Client: The target is a DUF4258 domain-containing protein. Its sequence is: MGEYLAPHAKEFLFSKHYQEDKDIDTELTINCIYTGKRMLDEEPNKFKSRKKYRCGELIVVYREYGDYYFVITAFWNIRGDKR

The binder is an antibody Fv, with this starting sequence: VH: QVQLVQSGAEVKKPGSSVKVSCKASGYTITNDVINWVRQAPGQGLEYLGIILPLEDFTNYNEKFKGRVTITADKSTSTAYMELSSLRSEDTAVYYCARKHILGSSGGHSEYVWGQGTMVTVSS VL: DVVMTQSPLSLPVTLGQPASISCRSSQSFLQSYGSTFLYWFQQRPGQSPRRLIYQISNRDSGVPDRFSGSGSGTDFTLKISRVEAEDVGVYYCMQFSNNLATFGQGTKLEIK

This is the structural model for those sequences.
Amino acid sequence: MGEYLAPHAKEFLFSKHYQEDKDIDTELTINCIYTGKRMLDEEPNKFKSRKKYRCGELIVVYREYGDYYFVITAFWNIRGDKR
Amino acid sequence: QVQLVQSGAEVKKPGSSVKVSCKASGYTITNDVINWVRQAPGQGLEYLGIILPLEDFTNYNEKFKGRVTITADKSTSTAYMELSSLRSEDTAVYYCARKHILGSSGGHSEYVWGQGTMVTVSS
Amino acid sequence: DVVMTQSPLSLPVTLGQPASISCRSSQSFLQSYGSTFLYWFQQRPGQSPRRLIYQISNRDSGVPDRFSGSGSGTDFTLKISRVEAEDVGVYYCMQFSNNLATFGQGTKLEIK
């Protein structure tokens, strides 16, 4: 079960903006970062990951550092993508 | 090797404030996660809060919310913890502890503690 | 709000004998994909704490291999296979989740 975990497991810090959105399950956020489709962002060390779940596609925006992730925001992208 | 040097011991009256500094020595380092922890005499460790200056991020233990402020000055590689409205039960050694965010792979990083700052609150 | 509970709080041990310290969390830290942010710190008398173990079972650099960590879910253990005089001190487990660290109460290890 640990094979999909990167060999360099990292801690997570969550922005205040992320924490204010109580509709986001943090375990799904972590799952999305590790197993979702990772896309580059224009800013250094900044990434988006996305993954489909039963209630929609979760998109997580974060920065990756040497031994932790900083989660900037996460949101649901409902079918028909309007964002 | 980085060392964290904290400001000296302080004696304070109830109701006042204290500001403890924590400076990285040996290198200019501004990119760390810095935690603040205290230890009352004969007691265990108690977490106060965290700062990540790169993200302008702080978070505080709810017990101290409203009384604790954690800041950092990148130009001097110094973090600060200020505790206001001091009470006698705030008498403790205050530590900063640094986790280097640009460390090596595998979640392995140096976790370095300052020498501690004794704050005594008495009338 | 996570509470970390250590047992025992006082641990007298004969030199050369094993020691075991338990740490239990009030909430499960089931970390997807095999990571749990559970740490062990040692504080020798008169000194600042130092990290011994990170992420349940990984020894920090310079930590002797007589120290090992294990556990899952809510139950975690620090073991010392053969206690030496230099091991005297207080041992703390700590978890980090949701931007907050929580320490156990500490276990004072003493030589009988």
């Amino acid at each position: 079960m640990g094979e999909y975990l990167a060999p360099h497991a990292k801690e997570f810090l969550f922005s205040k903006h992320y924490q204010e959105d109580k509709d986001i399950d943090t375990e799904l956020t972590i799952n999305c970062i590790y197993t979702g489709k990772r896309m580059l962002d224009e800013e250094p060390n900044k990434f988006k990951s996305r993954k489909k779940y039963r209630c929609g596609e979760l998109i997580v925006v974060y920065r990756e550092y040497g031994d932790y992730y900083f989660v900037i925001t996460a949101f649901w992208n409902i079918r028909g993508d309007k964002r | 090797q980085v060392q964290l040097v904290q400001s000296g011991a302080e004696v304070k009256k109830p109701g006042s404030s204290v500001k403890v500094s924590c400076k990285a020595s040996g290198y200019t380092i501004t990119n760390d996660v810095i935690n603040w922890v205290r230890q009352a005499p004969g007691q265990g460790l108690e977490y106060l809060g965290i700062i990540l200056p790169l993200e302008d991020f702080t978070n505080y233990n709810e017990k101290f919310k409203g009384r604790v402020t954690i800041t950092a000055d990148k130009s001097t590689s110094t973090a600060y913890m200020e505790l206001s409205s001091l009470r006698s039960e705030d008498t403790a050694v205050y530590y900063c502890a640094r986790k280097h965010i640009l460390g090596s792979s595998g979640g392995h990083s140096e976790y370095v503690w300052g020498q501690g700052t004794m704050v005594t609150v008495s009338s | 709000d996570v509470v970390m509970t250590q047992s025992p709080l006082s641990l007298p041990v004969t030199l050369g004998q094993p020691a075991s310290i338990s740490c239990r969390s009030s909430q499960s830290f089931l970390q997807s994909y095999g990571s749990t942010f559970l740490y062990w710190f040692q504080q020798r008398p008169g000194q600042s704490p130092r990290r011994l173990i990170y992420q349940i079972s990984n020894r920090d650099s310079g930590v002797p291999d007589r120290f090992s960590g294990s556990g899952s879910g809510t139950d975690f253990t620090l073991k010392i296979s053969r206690v030496e005089a230099e091991d005297v001190g207080v041992y703390y487990c700590m978890q980090f989740s949701n931007n907050l660290a929580t320490f156990g109460q500490g276990t004072k290890l003493e030589i009988k």

Where does it sit on the target?

Consultant: It covers the target strand from Glu11 to Phe14 and the loop from Tyr65 to Asp67, along with nearby Arg63, Tyr68 and Phe70. The site mixes hydrophobic side chains with charged ones. All structures and binding changes here are computed predictions, with no measurement to confirm them. HC and LC mark the binder's heavy and light chains, each numbered sequentially.

Client: What happens with LC Leu30 to Ala?

Consultant: The variant ranks about level with the parent sequence, meaning the best design so far, and is not kept. In CDR-L1, LC Leu30 only grazes target Glu27, and alanine makes no lasting contact. The larger side chain seems to contribute little.

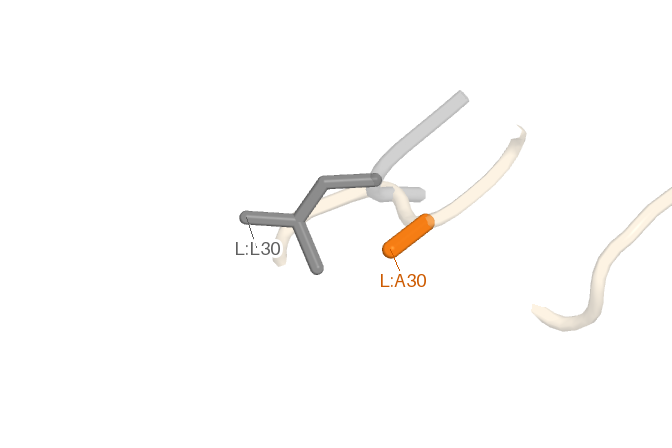
LC Leu30 to Ala, with the old side chain gray and the new one orange; target residues, blue in close-ups, are too distant to appear. In every panel, a dashed line is a polar contact in that particular model; only those that persist from model to model count as bonds in the text.

Client: And LC Asn99 to Phe?

Consultant: Predicted affinity decreases, so asparagine stays. This CDR-L3 residue rests against target Phe14 and hydrogen bonds to its backbone. Phenylalanine touches target Phe14, Tyr18 and Gln19, but its ring cannot make that bond. The pose shifts, and LC Gln55 also loses its bond to the backbone of target Ala9. The added packing apparently fails to replace these polar anchors.

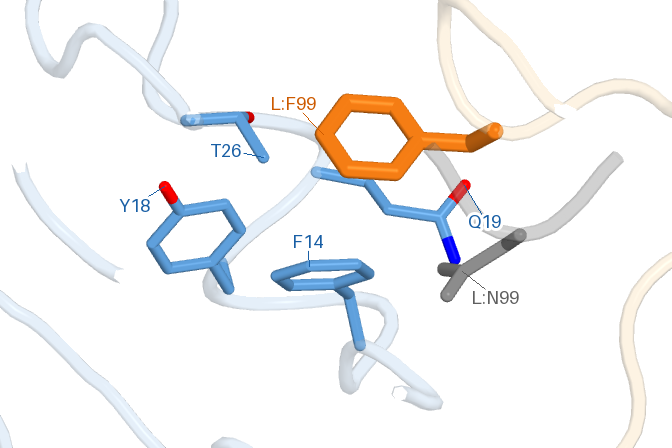
LC Asn99 to Phe near target Phe14, Tyr18, Gln19 and Thr26, with the old binder overlaid on the new pose.

Client: How does HC Ile101 to Val fare?

Consultant: Its rank is essentially unchanged, and isoleucine stays. In CDR-H3, HC Ile101 lies against target Tyr65 and Tyr68 and forms a backbone-to-backbone hydrogen bond with Gly66. Valine holds none of these contacts steadily. New ones elsewhere may compensate, including a backbone hydrogen bond from HC Asn31 to target Tyr68.

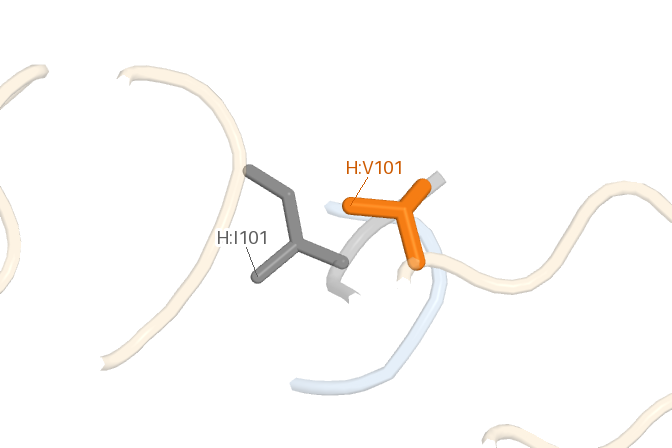
HC Ile101 to Val, with the old binder overlaid on the new pose and no target residue near enough to draw.

Client: What about LC Phe96 to Asp?

Consultant: That ranks far lower and is dropped. The CDR-L3 phenylalanine presses against target Leu13, whereas aspartate finds no stable partner. The binder shifts, and HC Ile50 also loses target Leu13. A short, charged side chain is probably a poor cover for this hydrophobic spot, especially with acidic target Glu11 nearby.

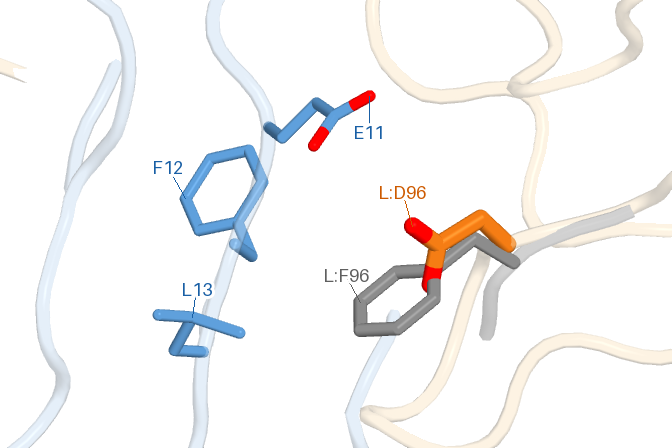
LC Phe96 to Asp beside target Glu11, Phe12 and Leu13.

Client: What does HC Glu110 to Pro do?

Consultant: Predicted affinity increases, and this variant becomes the parent sequence. Neither residue at this CDR-H3 position has a steady target contact, so the effect looks indirect. HC Ile101 gains a backbone-to-backbone hydrogen bond with target Asp67, and HC His108 settles against that same residue, although HC Ile50 loses target Leu13. Proline restricts the backbone and may hold the loop in a useful shape. Removing a negative charge near an acidic site could also help.

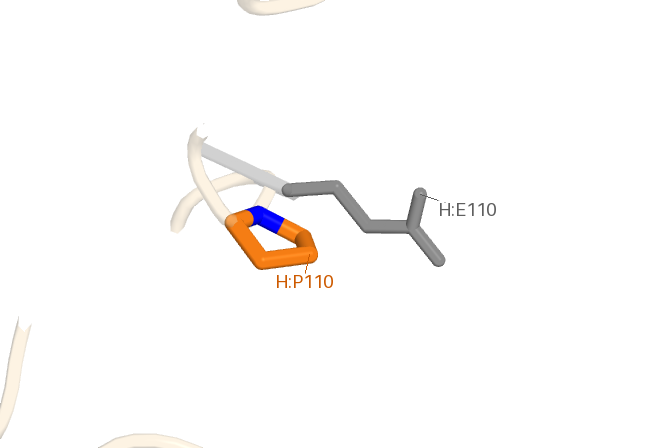
HC Glu110 to Pro, with no target residue close enough to show.

Client: And LC Phe37 to Asn?

Consultant: The edit is computed to be roughly neutral and is not carried forward. The CDR-L1 ring spans target Lys10, Glu11 and Phe12, while asparagine touches only Glu11. The contacts do not explain why that loss costs so little.

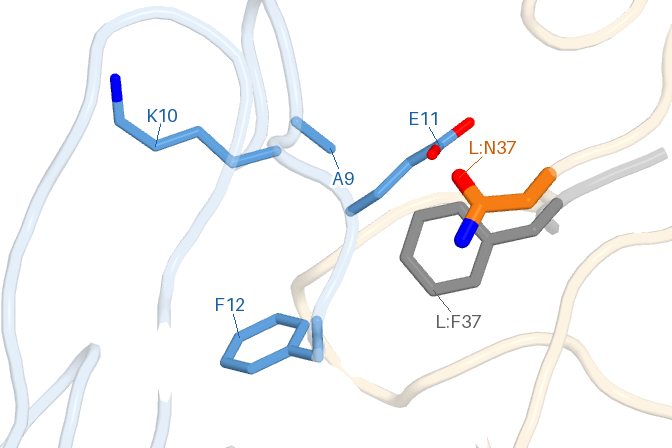
LC Phe37 to Asn with target Ala9, Lys10, Glu11 and Phe12.

Client: How about HC His108 to Phe?

Consultant: Predicted affinity decreases sharply, so histidine stays. From CDR-H3, it touches target His8, Glu11 and Asp67 and hydrogen bonds to the backbone of Ala9. Phenylalanine instead lies against target Glu11, Phe12, Leu13 and Tyr68 in a shifted pose. Target Asp67 loses its packing with HC Lys99 and its hydrogen bonds with the backbones of HC Ile101 and HC Ser109. The nonpolar ring may be drawn toward the hydrophobic patch, pulling the loop out of place.

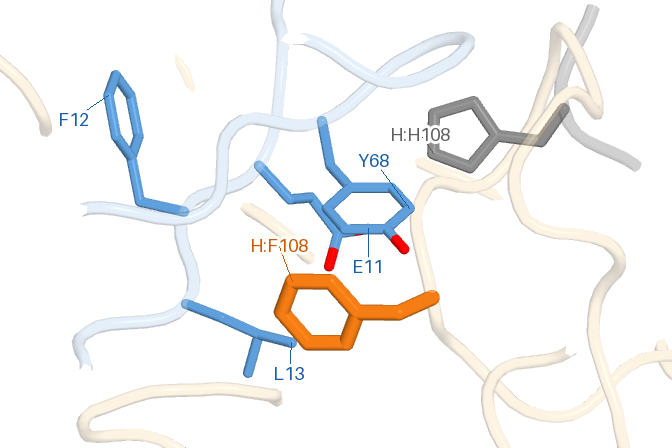
HC His108 to Phe near target Glu11, Phe12, Leu13 and Tyr68, with the old binder overlaid on the new pose.

Client: And HC His108 to Leu?

Consultant: This ranks lower than the parent sequence and is set aside. Leucine trades histidine's contacts for packing on target Glu11, Leu13 and Tyr68, plus a backbone hydrogen bond to Glu11. The pose again moves, and the same contacts with target Asp67 disappear. An aromatic and an aliphatic replacement cause similar rearrangements, which suggests that histidine's polarity matters.

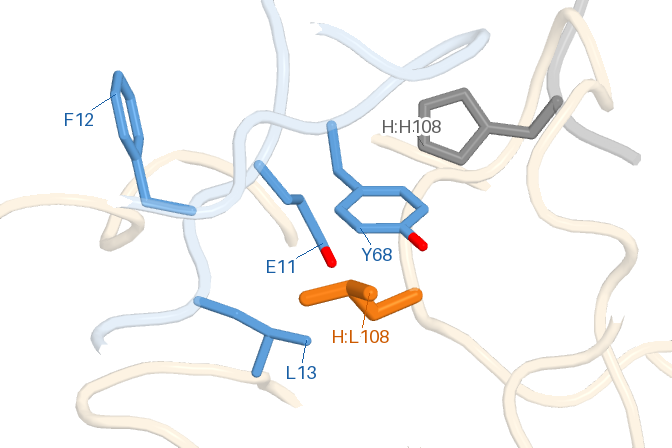
HC His108 to Leu near target Glu11, Phe12, Leu13 and Tyr68, with the old binder superimposed on the new pose.

Client: What comes of HC Leu102 to Trp?

Consultant: It ranks higher and joins HC Pro110 in the parent sequence. Leucine at this CDR-H3 position only brushes target Gly66 and Asp67. Tryptophan reaches target Tyr4 and Tyr65, and elsewhere LC Phe37 gains contact with target Ala9. The broad indole ring plausibly suits the tyrosines, burying aromatic surface that leucine leaves uncovered.

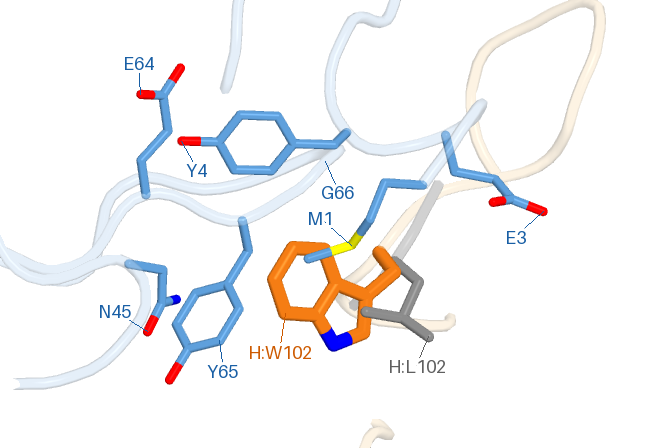
HC Leu102 to Trp among target Met1, Glu3, Tyr4, Asn45, Glu64, Tyr65 and Gly66.

Client: What about HC Ser104 to Thr?

Consultant: Predicted affinity holds about steady, and serine stays. Neither side chain makes a lasting target contact from this part of CDR-H3, so the extra methyl group seems to have nothing to engage.

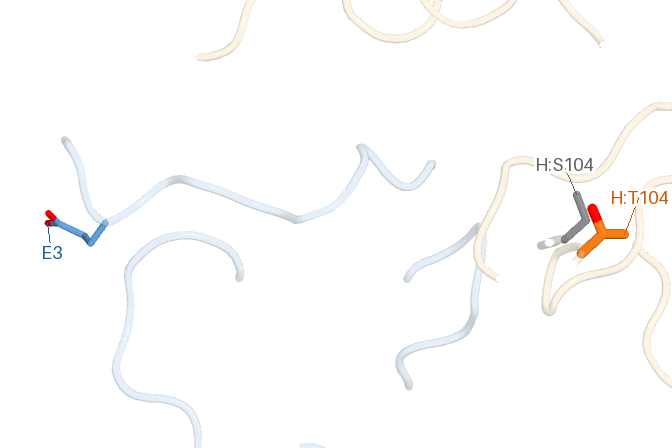
HC Ser104 to Thr, shown with target Glu3.

Client: And LC Gly34 to Met?

Consultant: It ranks about the same, leaving the parent sequence as it is. The CDR-L1 glycine has no stable contact, and methionine only skims target Ile30. Such a glancing touch probably buries too little surface to matter.

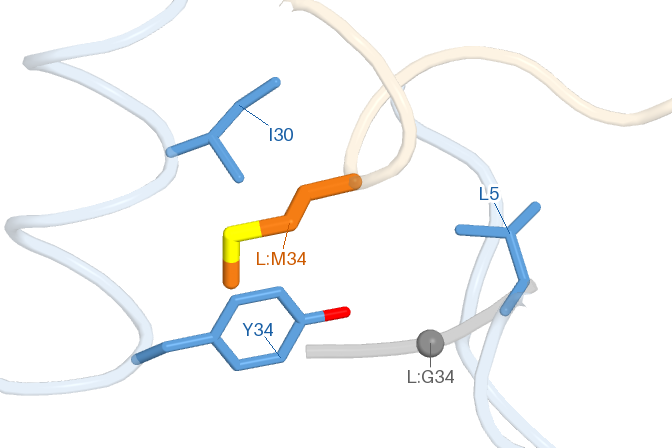
LC Gly34 to Met near target Leu5, Ile30 and Tyr34, with the old binder overlaid on the new pose.

Client: How does HC Ile101 to Val fare in the current parent sequence?

Consultant: It is again computed to be about neutral and is not adopted. This time valine preserves isoleucine's contacts, both the packing against target Tyr65 and Tyr68 and the backbone bonds with Gly66 and Asp67. Those bonds use main-chain atoms, and either branched hydrophobic side chain appears adequate.

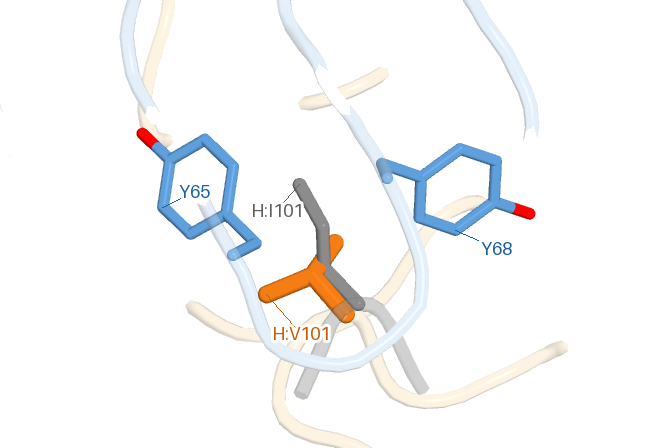
HC Ile101 to Val beside target Tyr65 and Tyr68.

Client: And HC His108 to Leu in this background?

Consultant: The edit is computed to be unfavorable, so histidine remains. Here histidine touches only target His8, while leucine again moves onto target Glu11, Leu13 and Tyr68. The pose shifts, and the backbones of HC Ile101 and HC Ser109 lose their bonds to target Asp67. HC Gly103 and HC Ser105 form new ones to it, apparently without making up the loss. Histidine's value may lie more in the loop arrangement it allows than in its own contacts.

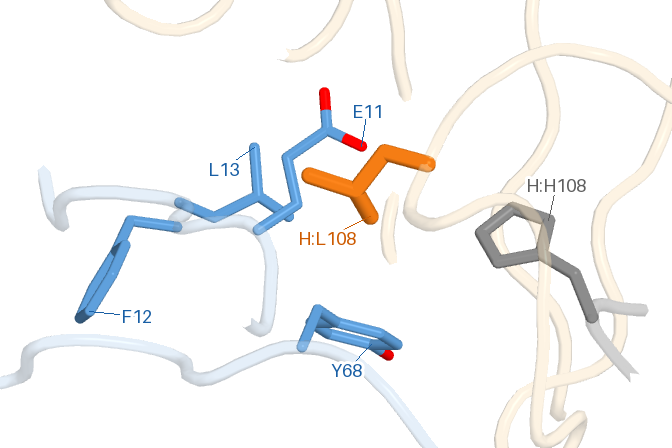
HC His108 to Leu with target Glu11, Phe12, Leu13 and Tyr68, the old binder superimposed on the new pose.

Client: What happens with HC Trp102 to Val?

Consultant: Predicted affinity decreases, and tryptophan is retained. Valine gives up target Tyr4 and Tyr65 and finds no steady replacement. The backbone bond between HC Ile101 and target Asp67 also goes, as does the contact of LC Phe37 with target Ala9. Since both leucine and valine rank below tryptophan, hydrophobicity alone seems insufficient without reach or an aromatic face.

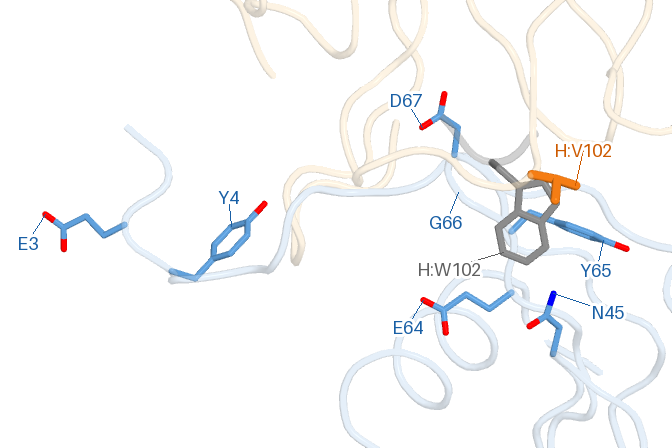
HC Trp102 to Val among target Glu3, Tyr4, Asn45, Glu64, Tyr65, Gly66 and Asp67.

Client: How about HC Ser104 to Asp?

Consultant: The ranking hardly moves, and the edit is not kept. Like serine and threonine, aspartate has no persistent target contact. This position appears to tolerate small polar residues, even a charged one.

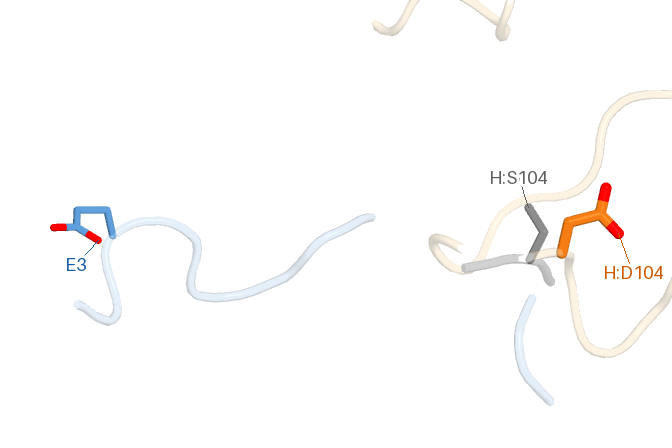
HC Ser104 to Asp, shown with target Glu3.

Client: And HC Val33 to Arg?

Consultant: That variant ranks lower, so valine stays. In CDR-H1, valine rests against target Tyr68. Arginine keeps that contact and adds salt bridges to target Glu11 and Asp67, but the pose shifts. HC Phe57 loses target Leu13, which HC Ile50 and HC Leu52 pick up, and the backbones of HC Ile101 and HC Ser109 lose their bonds to target Asp67. Fitting in the long side chain may cost more than the salt bridges return, particularly as HC Lys99 already pairs with target Glu11.

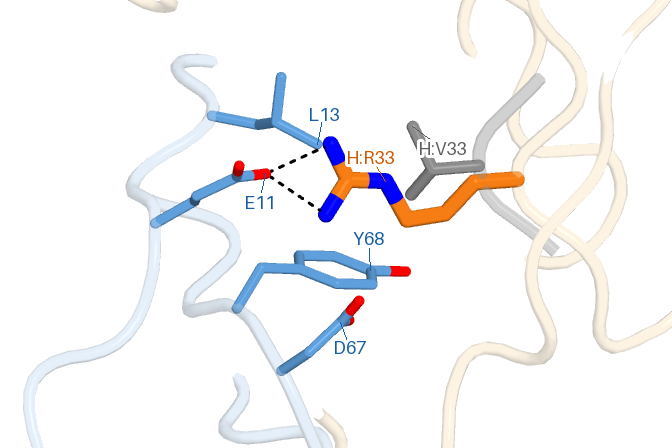
HC Val33 to Arg with target Glu11, Leu13, Asp67 and Tyr68.

Client: Which design is best overall?

Consultant: The one carrying HC Glu110 to Pro and HC Leu102 to Trp. It ranks far higher than the starting design, and its interface is predicted with moderate confidence. Its sequence is: VH: QVQLVQSGAEVKKPGSSVKVSCKASGYTITNDVINWVRQAPGQGLEYLGIILPLEDFTNYNEKFKGRVTITADKSTSTAYMELSSLRSEDTAVYYCARKHIWGSSGGHSPYVWGQGTMVTVSS VL: DVVMTQSPLSLPVTLGQPASISCRSSQSFLQSYGSTFLYWFQQRPGQSPRRLIYQISNRDSGVPDRFSGSGSGTDFTLKISRVEAEDVGVYYCMQFSNNLATFGQGTKLEIK

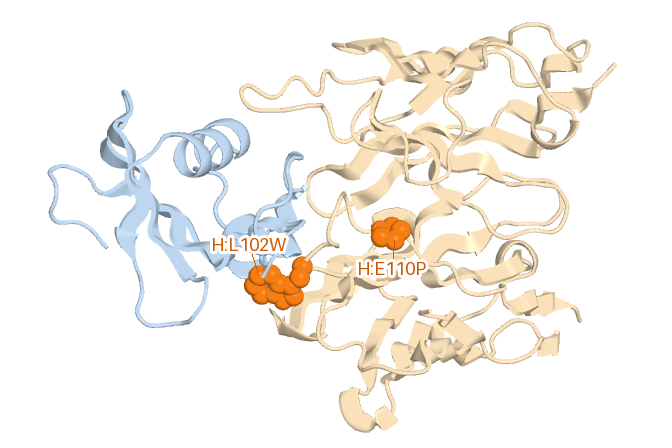
The whole final complex, with the target pale blue, the binder pale orange and the side chains that differ from the start as orange spheres.

Client: So what does this target want from a binder?

Consultant: The predictions favor a CDR-H3 that fits closely against the target from Tyr65 to Tyr68. That means a large aromatic at HC 102 for target Tyr4 and Tyr65, isoleucine or valine at HC 101, and backbone hydrogen bonds to target Gly66 and Asp67. Proline at HC 110 and histidine at HC 108 seem to support this arrangement.

Along the target strand, they favor a hydrophobic ring at LC 96 over Leu13 and a hydrogen-bonding side chain at LC 99 for the backbone of Phe14. The modelled interface also pairs HC Lys99 and LC Tyr39 with target Glu11, HC Glu55 with target Arg63, and HC Phe57 with target Leu13 and Phe70, though no variant tests those positions. LC 30, LC 34, LC 37 and HC 104 tolerate the edits tried, without gain.

The predictions argue against aspartate at LC 96, phenylalanine at LC 99, phenylalanine or leucine at HC 108, a smaller aliphatic residue at HC 102, and arginine in place of the compact valine at HC 33. Here, extra contacts tend to be unfavorable when they shift the pose and break existing backbone hydrogen bonds.